# Nanobody mutations at a helical site on a BLUF domain-containing protein

A lysine side chain, hydrocarbon along its stem and charged at its tip, marked the modelled binding site on a BLUF domain-containing protein from Hyphomicrobiales. It shared a helical surface with several leucines and acidic residues. The binder was a nanobody (VHH) of 116 residues, numbered sequentially along the chain. All structures were computed, and every binding outcome was a prediction drawn from the modelled interface.

Target sequence: MFLFRLVFYSRSRITELGNSVAKEMRAILDASVRNNPPAGLTGALIFNDQYFAQILEGDRAAVTRSFCKIAADPRHSNQVIVEAKPIEQRMFTDWSMAYAGHSDEIDLLYLKHSVTIGLNPRTMTAASLTAFIADLVRSDARVAHTSISQSGDAISGPRIAPAAKKSAAG

Starting nanobody: EVQLVESGGGLVQAGGSLRLFCAASGFTLRGLLVAWLRQAPGKRREWVALINDEGGLNYADSVKDRFTISRDNAKNTVSLQMNSLKPEDTAIYFCARVDPRGSVLWGQGTQVTVSS

Structure prediction before any mutation:
């Protein structure tokens, strides 16, 4: 296995296309639960109404194949790879999903990794974006993960319209 | 065993000053992001001031130039000097620390009441 990490972001088109955010994020979760474990993929997806940002880890061929499927998905656009590199060990033990919203704790996480509140990956370094994604999926902002522990897998941010998109890899 | 404890709250007249302290036990505050937040009656808790893991200071606009956050590594404390207090500063003030893995630890809060 040639262990590899890919970090990228994209502009969400879910609300622009008139789709239900809750429905689409459930579909992304179901596909991820079905497809990521057999492919040996771990990592994280974070989202809000404007952006997706994602980390994928696994064998370099599996990461590349998954990225190609994700990049082709019409629910997002303007994909930017921020970092692609071989790694010695994984940062993530499963695949997780989190909403990049606003709360007193989430705002502290934004301020830990930038000087402004709110997700704007266009202005973040690879190191800052990677660290922020990791912090967010370890926080109360996490809405799902592939182990689907009996602690629940609530989809979505708050009620209104988390605009989230990840390619349905399955 | 691992905890943050706030102190220094109380009743003060508008225009007065108070100094709050946040003391850590079971771990060191050195090199951690430490923030003060407050929650006024009927409102969401809001961020007030912080000192980041590199020592940089940041303040909410509503308290800028009136409040000063500082860290004392020898005493393992962070303090908030609050000057020119206004009735709208009345709130429960919480200390929070963010560790290198992004985990947040909260204190129980201390009441500050500013009378007009």
């Amino acid at each position: 296995m040639f262990l590899f990490r890919l970090v990228f972001y994209s502009r969400s088109r879910i609300t622009e296309l008139g789709n239900s955010v809750a429905k689409e994020m459930r579909a992304i979760l179901d596909a991820s639960v079905r497809n990521n474990p057999p492919a040996g993929l771990t990592g994280a997806l974070i989202f809000n109404d404007q952006y997706f940002a994602q980390i994928l880890e696994g064998d370099r061929a599996a990461v590349t194949r998954s990225f190609c499927k994700i990049a082709a998905d019409p629910r997002h656009s303007n994909q930017v790879i921020v970092e692609a590199k071989p790694i010695e060990q994984r940062m993530f033990t499963d695949w997780s999903m989190a909403y990049a919203g606003h709360s007193d704790e989430i705002d502290l996480l934004y301020l830990k990794h930038s000087v402004t509140i709110g997700l704007n990956p266009r202005t973040m370094t690879a190191a800052s974006l990677t660290a922020f994604i990791a912090d967010l999926v370890r926080s109360d902002a996490r809405v799902a993960h592939t182990s689907i522990s009996q602690s629940g897998d609530a989809i979505s941010g708050p009620r209104i319209a988390p605009a989230a998109k990840k390619s349905a890899a399955g | 065993e691992v905890q943050l404890v706030e102190s220094g709250g109380g009743l003060v007249q508008a225009g007065g000053s108070l100094r709050l302290f946040c003391a850590a036990s079971g771990f060191t505050l050195r090199g951690l992001l430490v923030a003060w937040l407050r929650q006024a009656p009927g409102k969401r808790r809001e961020w007030v001031a912080l000192i980041n893991d590199e020592g940089g200071l940041n303040y909410a606009d509503s308290v800028k130039d009136r409040f000063t956050i500082s860290r004392d590594n020898a005493k393992n404390t962070v303090s908030l000097q609050m000057n020119s207090l206004k009735p709208e500063d009345t709130a429960i003030y919480f200390c929070a620390r963010v560790d290198p893995r992004g985990s947040v630890l909260w204190g129980q809060g201390t009441q500050v009441t500013v009378s007009s």

In the starting model, that lysine, K112, lay against binder L33 and formed hydrogen bonds to the backbone of binder D99 and P100. Target L108 was met by binder L37 and V98, and target L111 by binder W47 and L50. Binder R45 formed a salt bridge with target D104, while binder V104 and W106 rested on target E105. Each trial was built on, and compared with, the best design up to that point, termed the parent sequence.

## The surface around target L108

Trial 1 introduced A35V in CDR1, where the alanine had only grazed target L108. The variant's predicted affinity was higher than that of the starting nanobody. V35 sat against L108, and its two extra methyl groups probably improved the hydrophobic fit, although binder W106 lost its packing and hydrogen bond with target E105. A35V was carried forward.

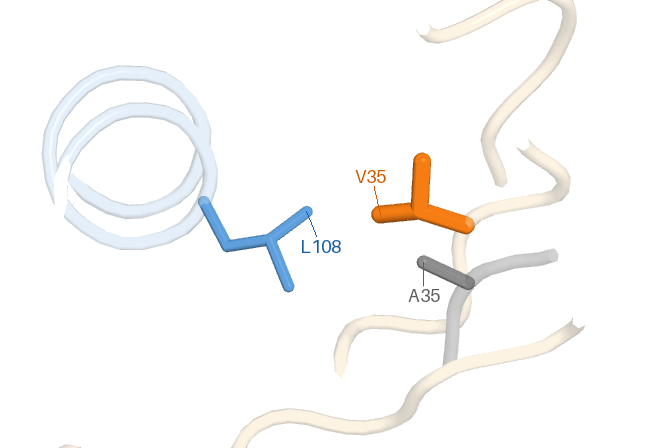
A35V is shown beside target L108, with the old side chain in gray, the new one in orange and target residues in blue. These views use one predicted model apiece and draw its polar contacts as dashes; a bond that most other predictions lack is treated as absent in the text.

Trial 2 combined A96P/R101V in CDR3. A96 had been in marginal contact with target L108, and R101 had made a backbone hydrogen bond to target R138, despite their like charges. Association was predicted to be strongly disfavored relative to the parent sequence, and the complex could not be modelled with confidence. Proline may have distorted the base of the loop, or valine its tip; the two effects were not separated.

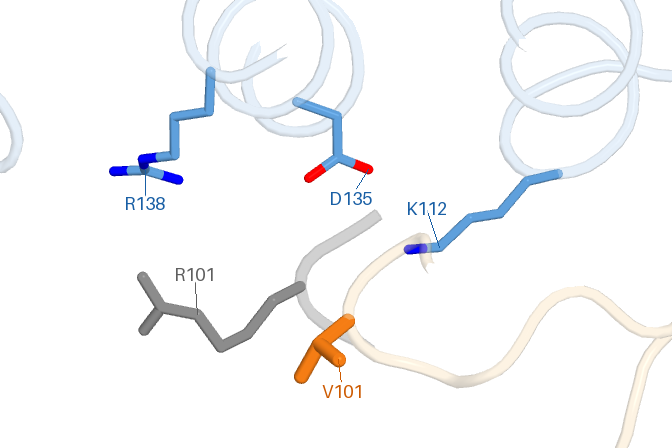
R101V is shown with target K112, D135 and R138.

Trial 3 tested V35W/A96F, replacing a valine that packed against target L108 and an alanine that skimmed it. This variant was predicted to perform far worse than the parent sequence. No reliable binding geometry emerged. Two aromatic rings directed at the same leucine plausibly overfilled the space, though either alone might have been responsible.

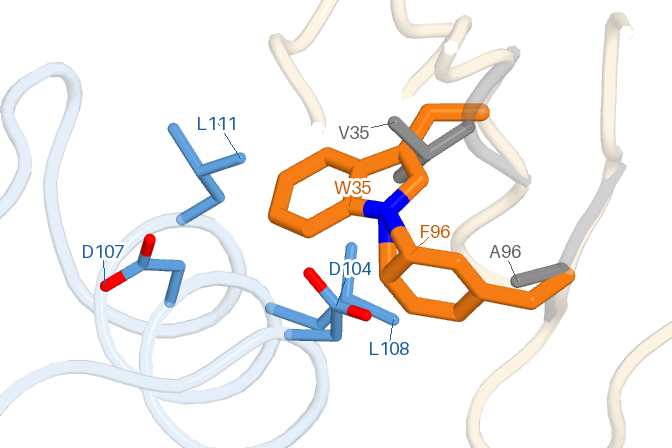
V35W/A96F is laid onto the parent's pose, with target D104, D107, L108 and L111.

## Contacts along the helix from target E105 to K112

Trial 4 made L50W in CDR2, where the leucine had rested on target L111. In the prediction, the mutation rendered the binder much less sticky toward the target. Its placement was uncertain, and a rigid indole may have been too bulky for a patch already shared with binder W47.

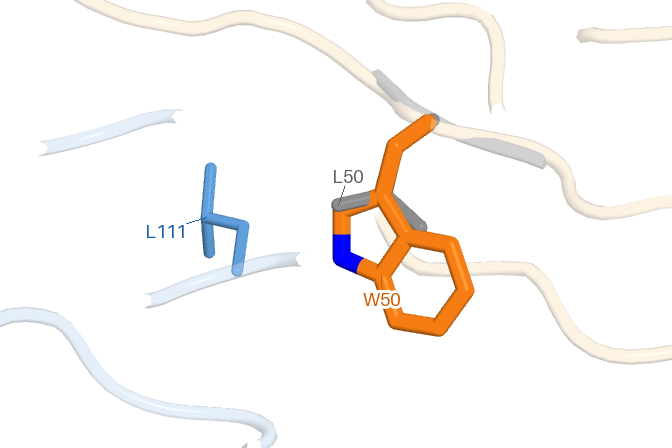
L50W is laid onto the parent's pose, next to target L111.

Trial 5 substituted the same L111-facing leucine through L50V. The binder's hold was expected to loosen greatly, and again no dependable complex was obtained. Valine may have been too short to reach L111. Together with trial 4, this suggested that the position required leucine's size and shape as well as hydrophobicity.

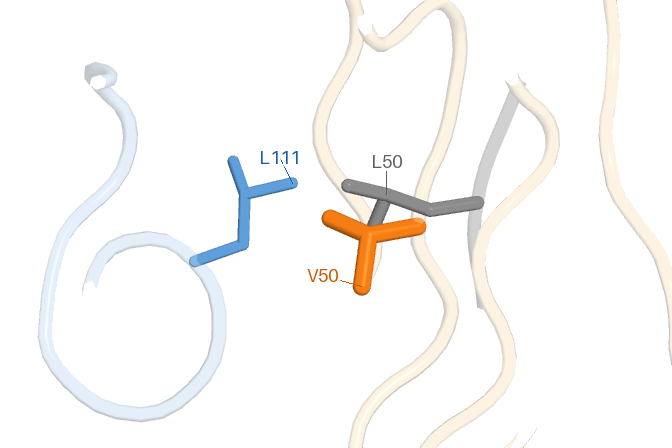
L50V is shown next to target L111.

Trial 6 introduced V104N in CDR3, where the valine had lain against target E105 and L108. Computed affinity was far lower than that of the parent sequence. No trustworthy model was available, but a polar amide would be a poor substitute for a nonpolar group covering a leucine and the stem of a glutamate.

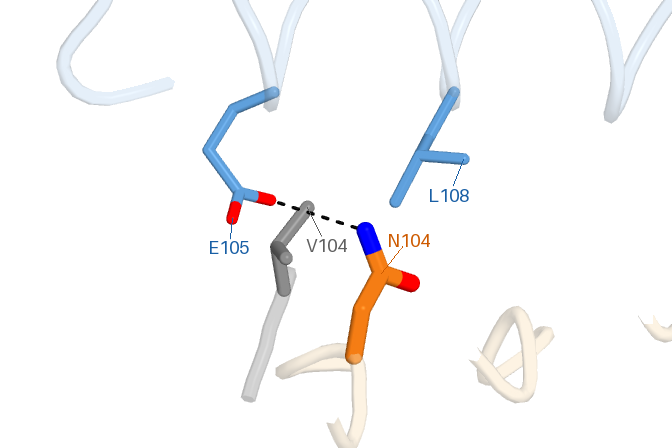
V104N is shown with target E105 and L108.

Trial 7 tested L33V in CDR1, at the leucine that packed against target K112. Predicted association was heavily disfavored, and the binder found no well-defined position. The shorter valine, which branches close to the backbone, probably could not cover the lysine's hydrocarbon stem as leucine had.

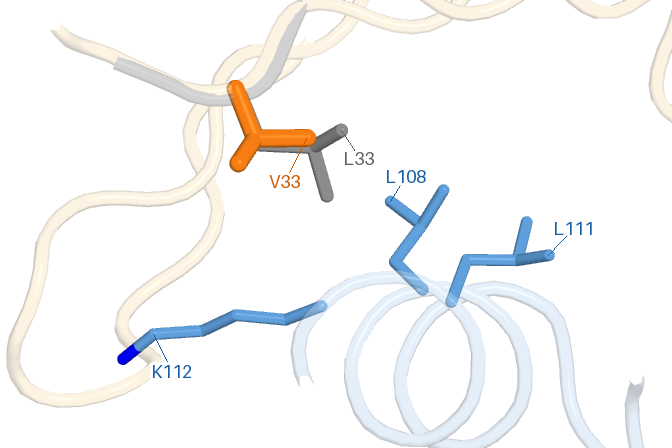
L33V is laid onto the parent's pose, with target L108, L111 and K112.

Trial 8 paired D99G/G102L in CDR3. The backbone of D99 had been hydrogen-bonded to target K112, and G102 had lightly brushed target L109, K112 and D135. The variant performed far worse than the parent sequence in the calculation, yielding no credible complex. Glycine at 99 could have made the loop too flexible, and leucine at 102 could have crowded the target, but neither was tested alone.

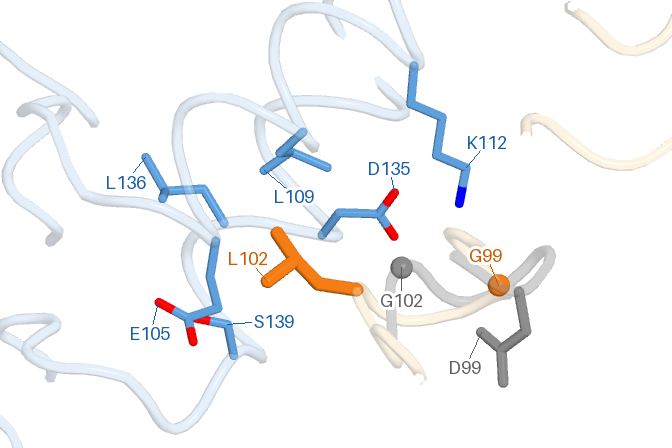
D99G/G102L is shown with target E105, L109, K112, D135, L136 and S139.

Trial 9 made V98L in CDR3, where the valine had sat on target L108. The mutation was predicted to make the binder much less sticky, and its orientation on the target was unresolved. Because the side chain remained nonpolar, the likely problem was added length or altered branching in a close-fitting contact.

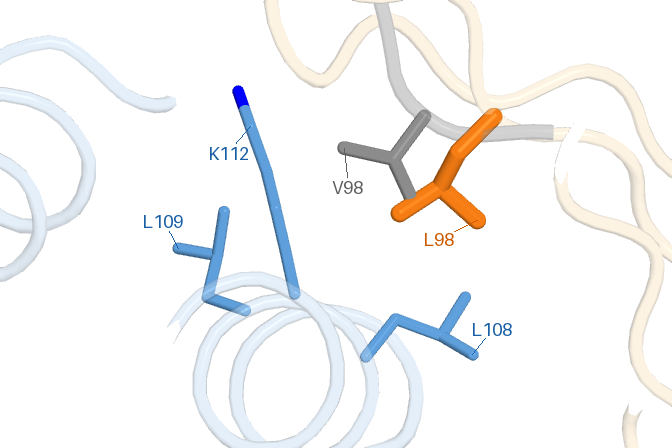
V98L is shown with target L108, L109 and K112.

## The rim of the site and the CDR loops facing it

Trial 10 introduced D53Q in CDR2, where the aspartate had made no persistent contact with the target. With this mutation, the binder's hold was expected to tighten. Q53 formed a hydrogen bond to the backbone of target K112, and binder L33 gained contact with target L111. Glutamine is longer than aspartate and can donate a hydrogen bond, which probably let it reach and pair with the main chain. The A35V/D53Q design became the parent sequence.

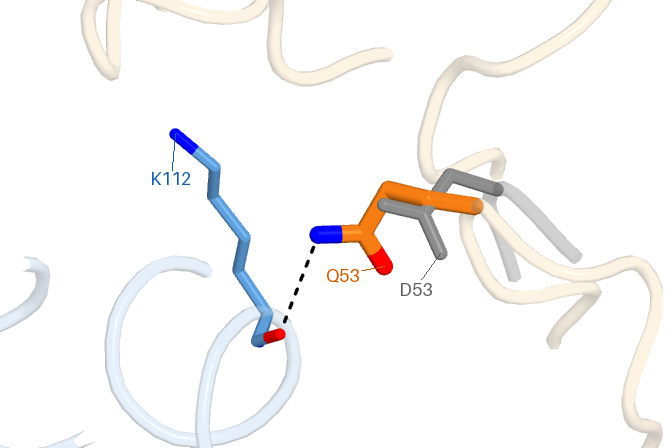
D53Q is shown near target K112.

Trial 11 combined V35A/S103Q, reversing the mutation at the CDR1 valine on target L108 and replacing a CDR3 serine that had no consistent target contact. Predicted affinity was higher than that of the parent sequence. Q103 formed a hydrogen bond to the backbone of target R138, A35 again only grazed L108, and binder W106 recovered its packing and hydrogen bond with target E105. Meanwhile, binder L33 lost contact with target L111, binder V98 with target K112, and binder V104 with target L108.

The polar gains may have outweighed the lost packing, but neither mutation could be credited alone. Both were kept, so the parent sequence now differed from the start by D53Q/S103Q.

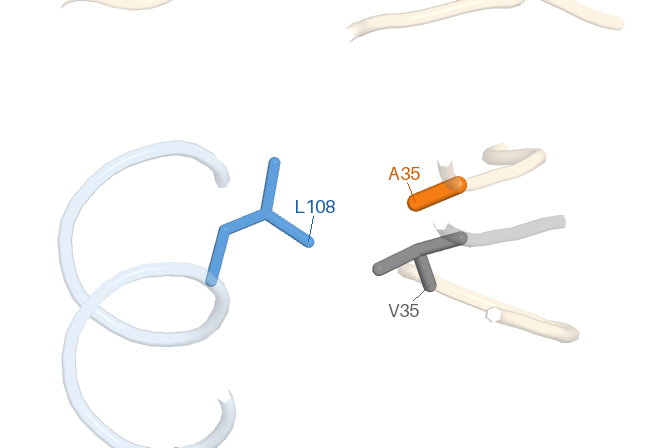
V35A is shown beside target L108.

Trial 12 tested G102K in CDR3, where the glycine backbone was now hydrogen-bonded to target D135. Association was predicted to be strongly disfavored, with no convincing bound structure. Although lysine might have paired with D135, the turn probably needed glycine's small size or backbone freedom. This was consistent with trial 8, which had also placed a large side chain here.

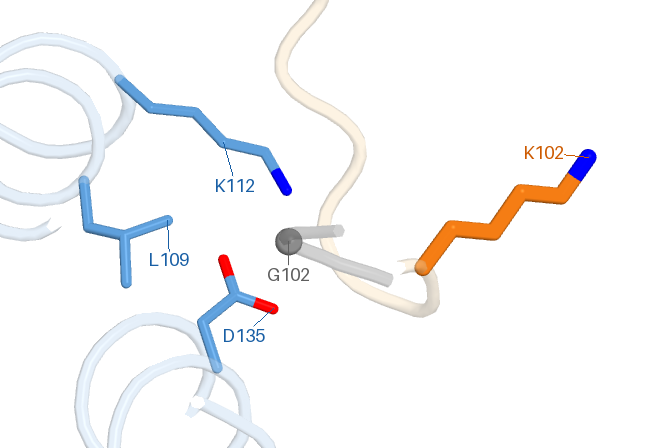
G102K is laid onto the parent's pose, with target L109, K112 and D135.

Trial 13 made L33D, replacing the CDR1 leucine that lay along target K112. The variant was predicted to perform far worse than the parent sequence and could not be placed reliably. Aspartate offered a charge opposite to the lysine's, but, like valine in trial 7, it presumably lacked the nonpolar reach needed along the stem.

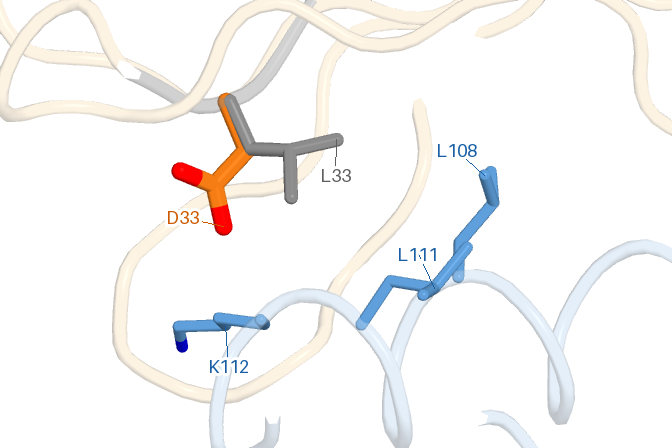
L33D is laid onto the parent's pose, with target L108, L111 and K112.

## The CDR3 loop across target E105, L108 and K112

Trial 14 paired D99N/V104T, at the residue whose backbone bonded to target K112 and the valine resting on target E105. The mutations rendered the binder less sticky in the prediction. N99 and T104 each preserved the original contact, but the loop tip lost the packing of R101 against target R138, the G102 hydrogen bond to target D135 and the Q103 hydrogen bond to R138. The loop may have shifted subtly, though which mutation was responsible remained unknown.

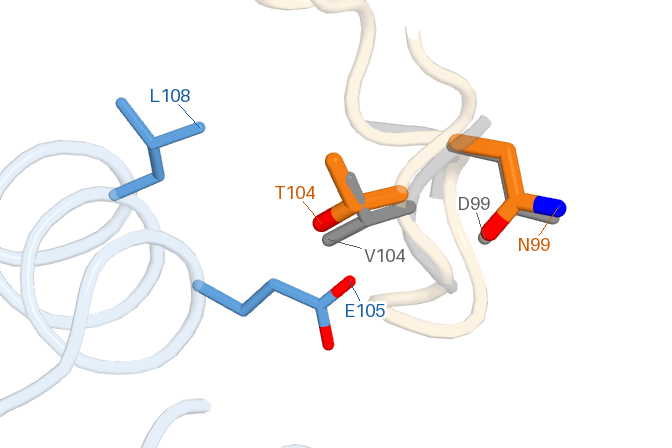
D99N/V104T is shown with target E105 and L108.

Trial 15 introduced V98W at the valine in contact with target L108. The binder's hold was expected to loosen sharply, and no secure binding mode was found. As with leucine in trial 9, the larger side chain probably exceeded the room available against the helix.

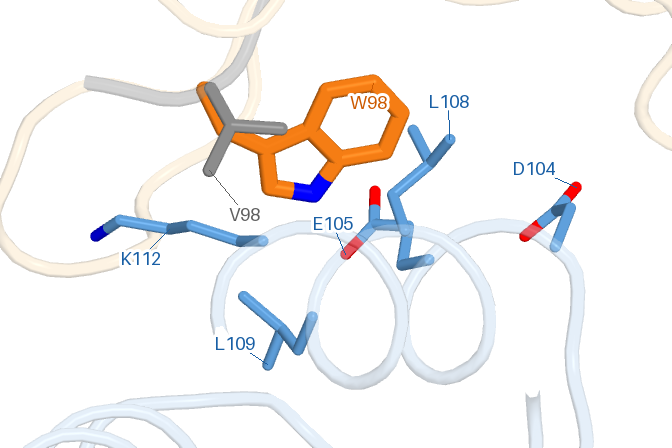
V98W is laid onto the parent's pose, with target D104, E105, L108, L109 and K112.

Trial 16 tested D99S, again at the residue bonded through its backbone to target K112. Predicted affinity was about the same as that of the parent sequence, which was retained. S99 kept the bond, although binder G102 lost its hydrogen bond to target D135. The aspartate's charge therefore appeared dispensable, as might be expected for a main-chain contact.

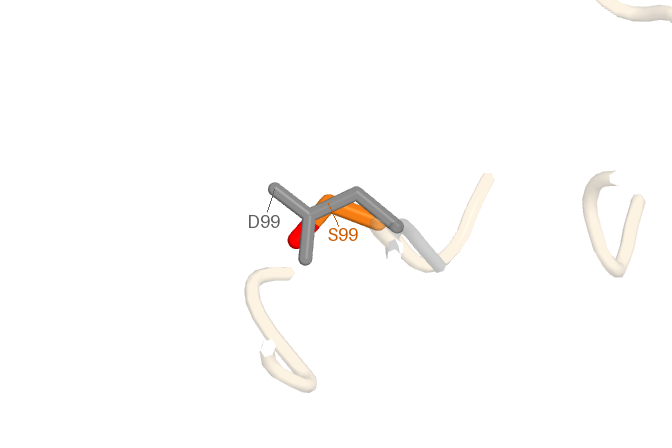
D99S is shown with no target residue close enough to be drawn.

## The complete interface

The best design was that of trial 11, carrying D53Q/S103Q. It was predicted to bind far better than the starting nanobody, and its interface was modelled with moderate confidence.

Final nanobody: EVQLVESGGGLVQAGGSLRLFCAASGFTLRGLLVAWLRQAPGKRREWVALINQEGGLNYADSVKDRFTISRDNAKNTVSLQMNSLKPEDTAIYFCARVDPRGQVLWGQGTQVTVSS

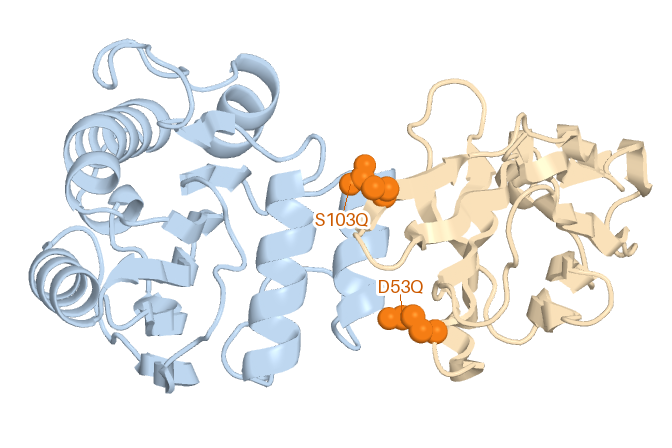
The whole final complex is shown with the target in pale blue, the binder in pale orange and the side chains that differ from the start as orange spheres.

The predictions favored closely sized nonpolar binder residues along the target helix: L33 on K112, L50 on L111, V98 on L108 and V104 on E105. Position 35 accommodated alanine or valine. In the framework, R45 paired with target D104, W47 covered target L111 and I117, and W106 met target D104 and E105, although these residues were never varied.

Binder CDR3 supplied backbone hydrogen bonds from positions 99 and 100 to target K112, from 101 to target R138 and from 102 to target D135. Glycine was preferred at 102, whereas 99 tolerated serine. At the rim, the favored designs carried glutamines able to reach the target backbone, at 103 and at 53, although the Q53 bond was not among the final model's main contacts. The predictions argued against enlarging binder residues 50, 98 or 102, shortening 33 or 50, or making 33 or 104 polar, even where a new charge appeared to complement the target.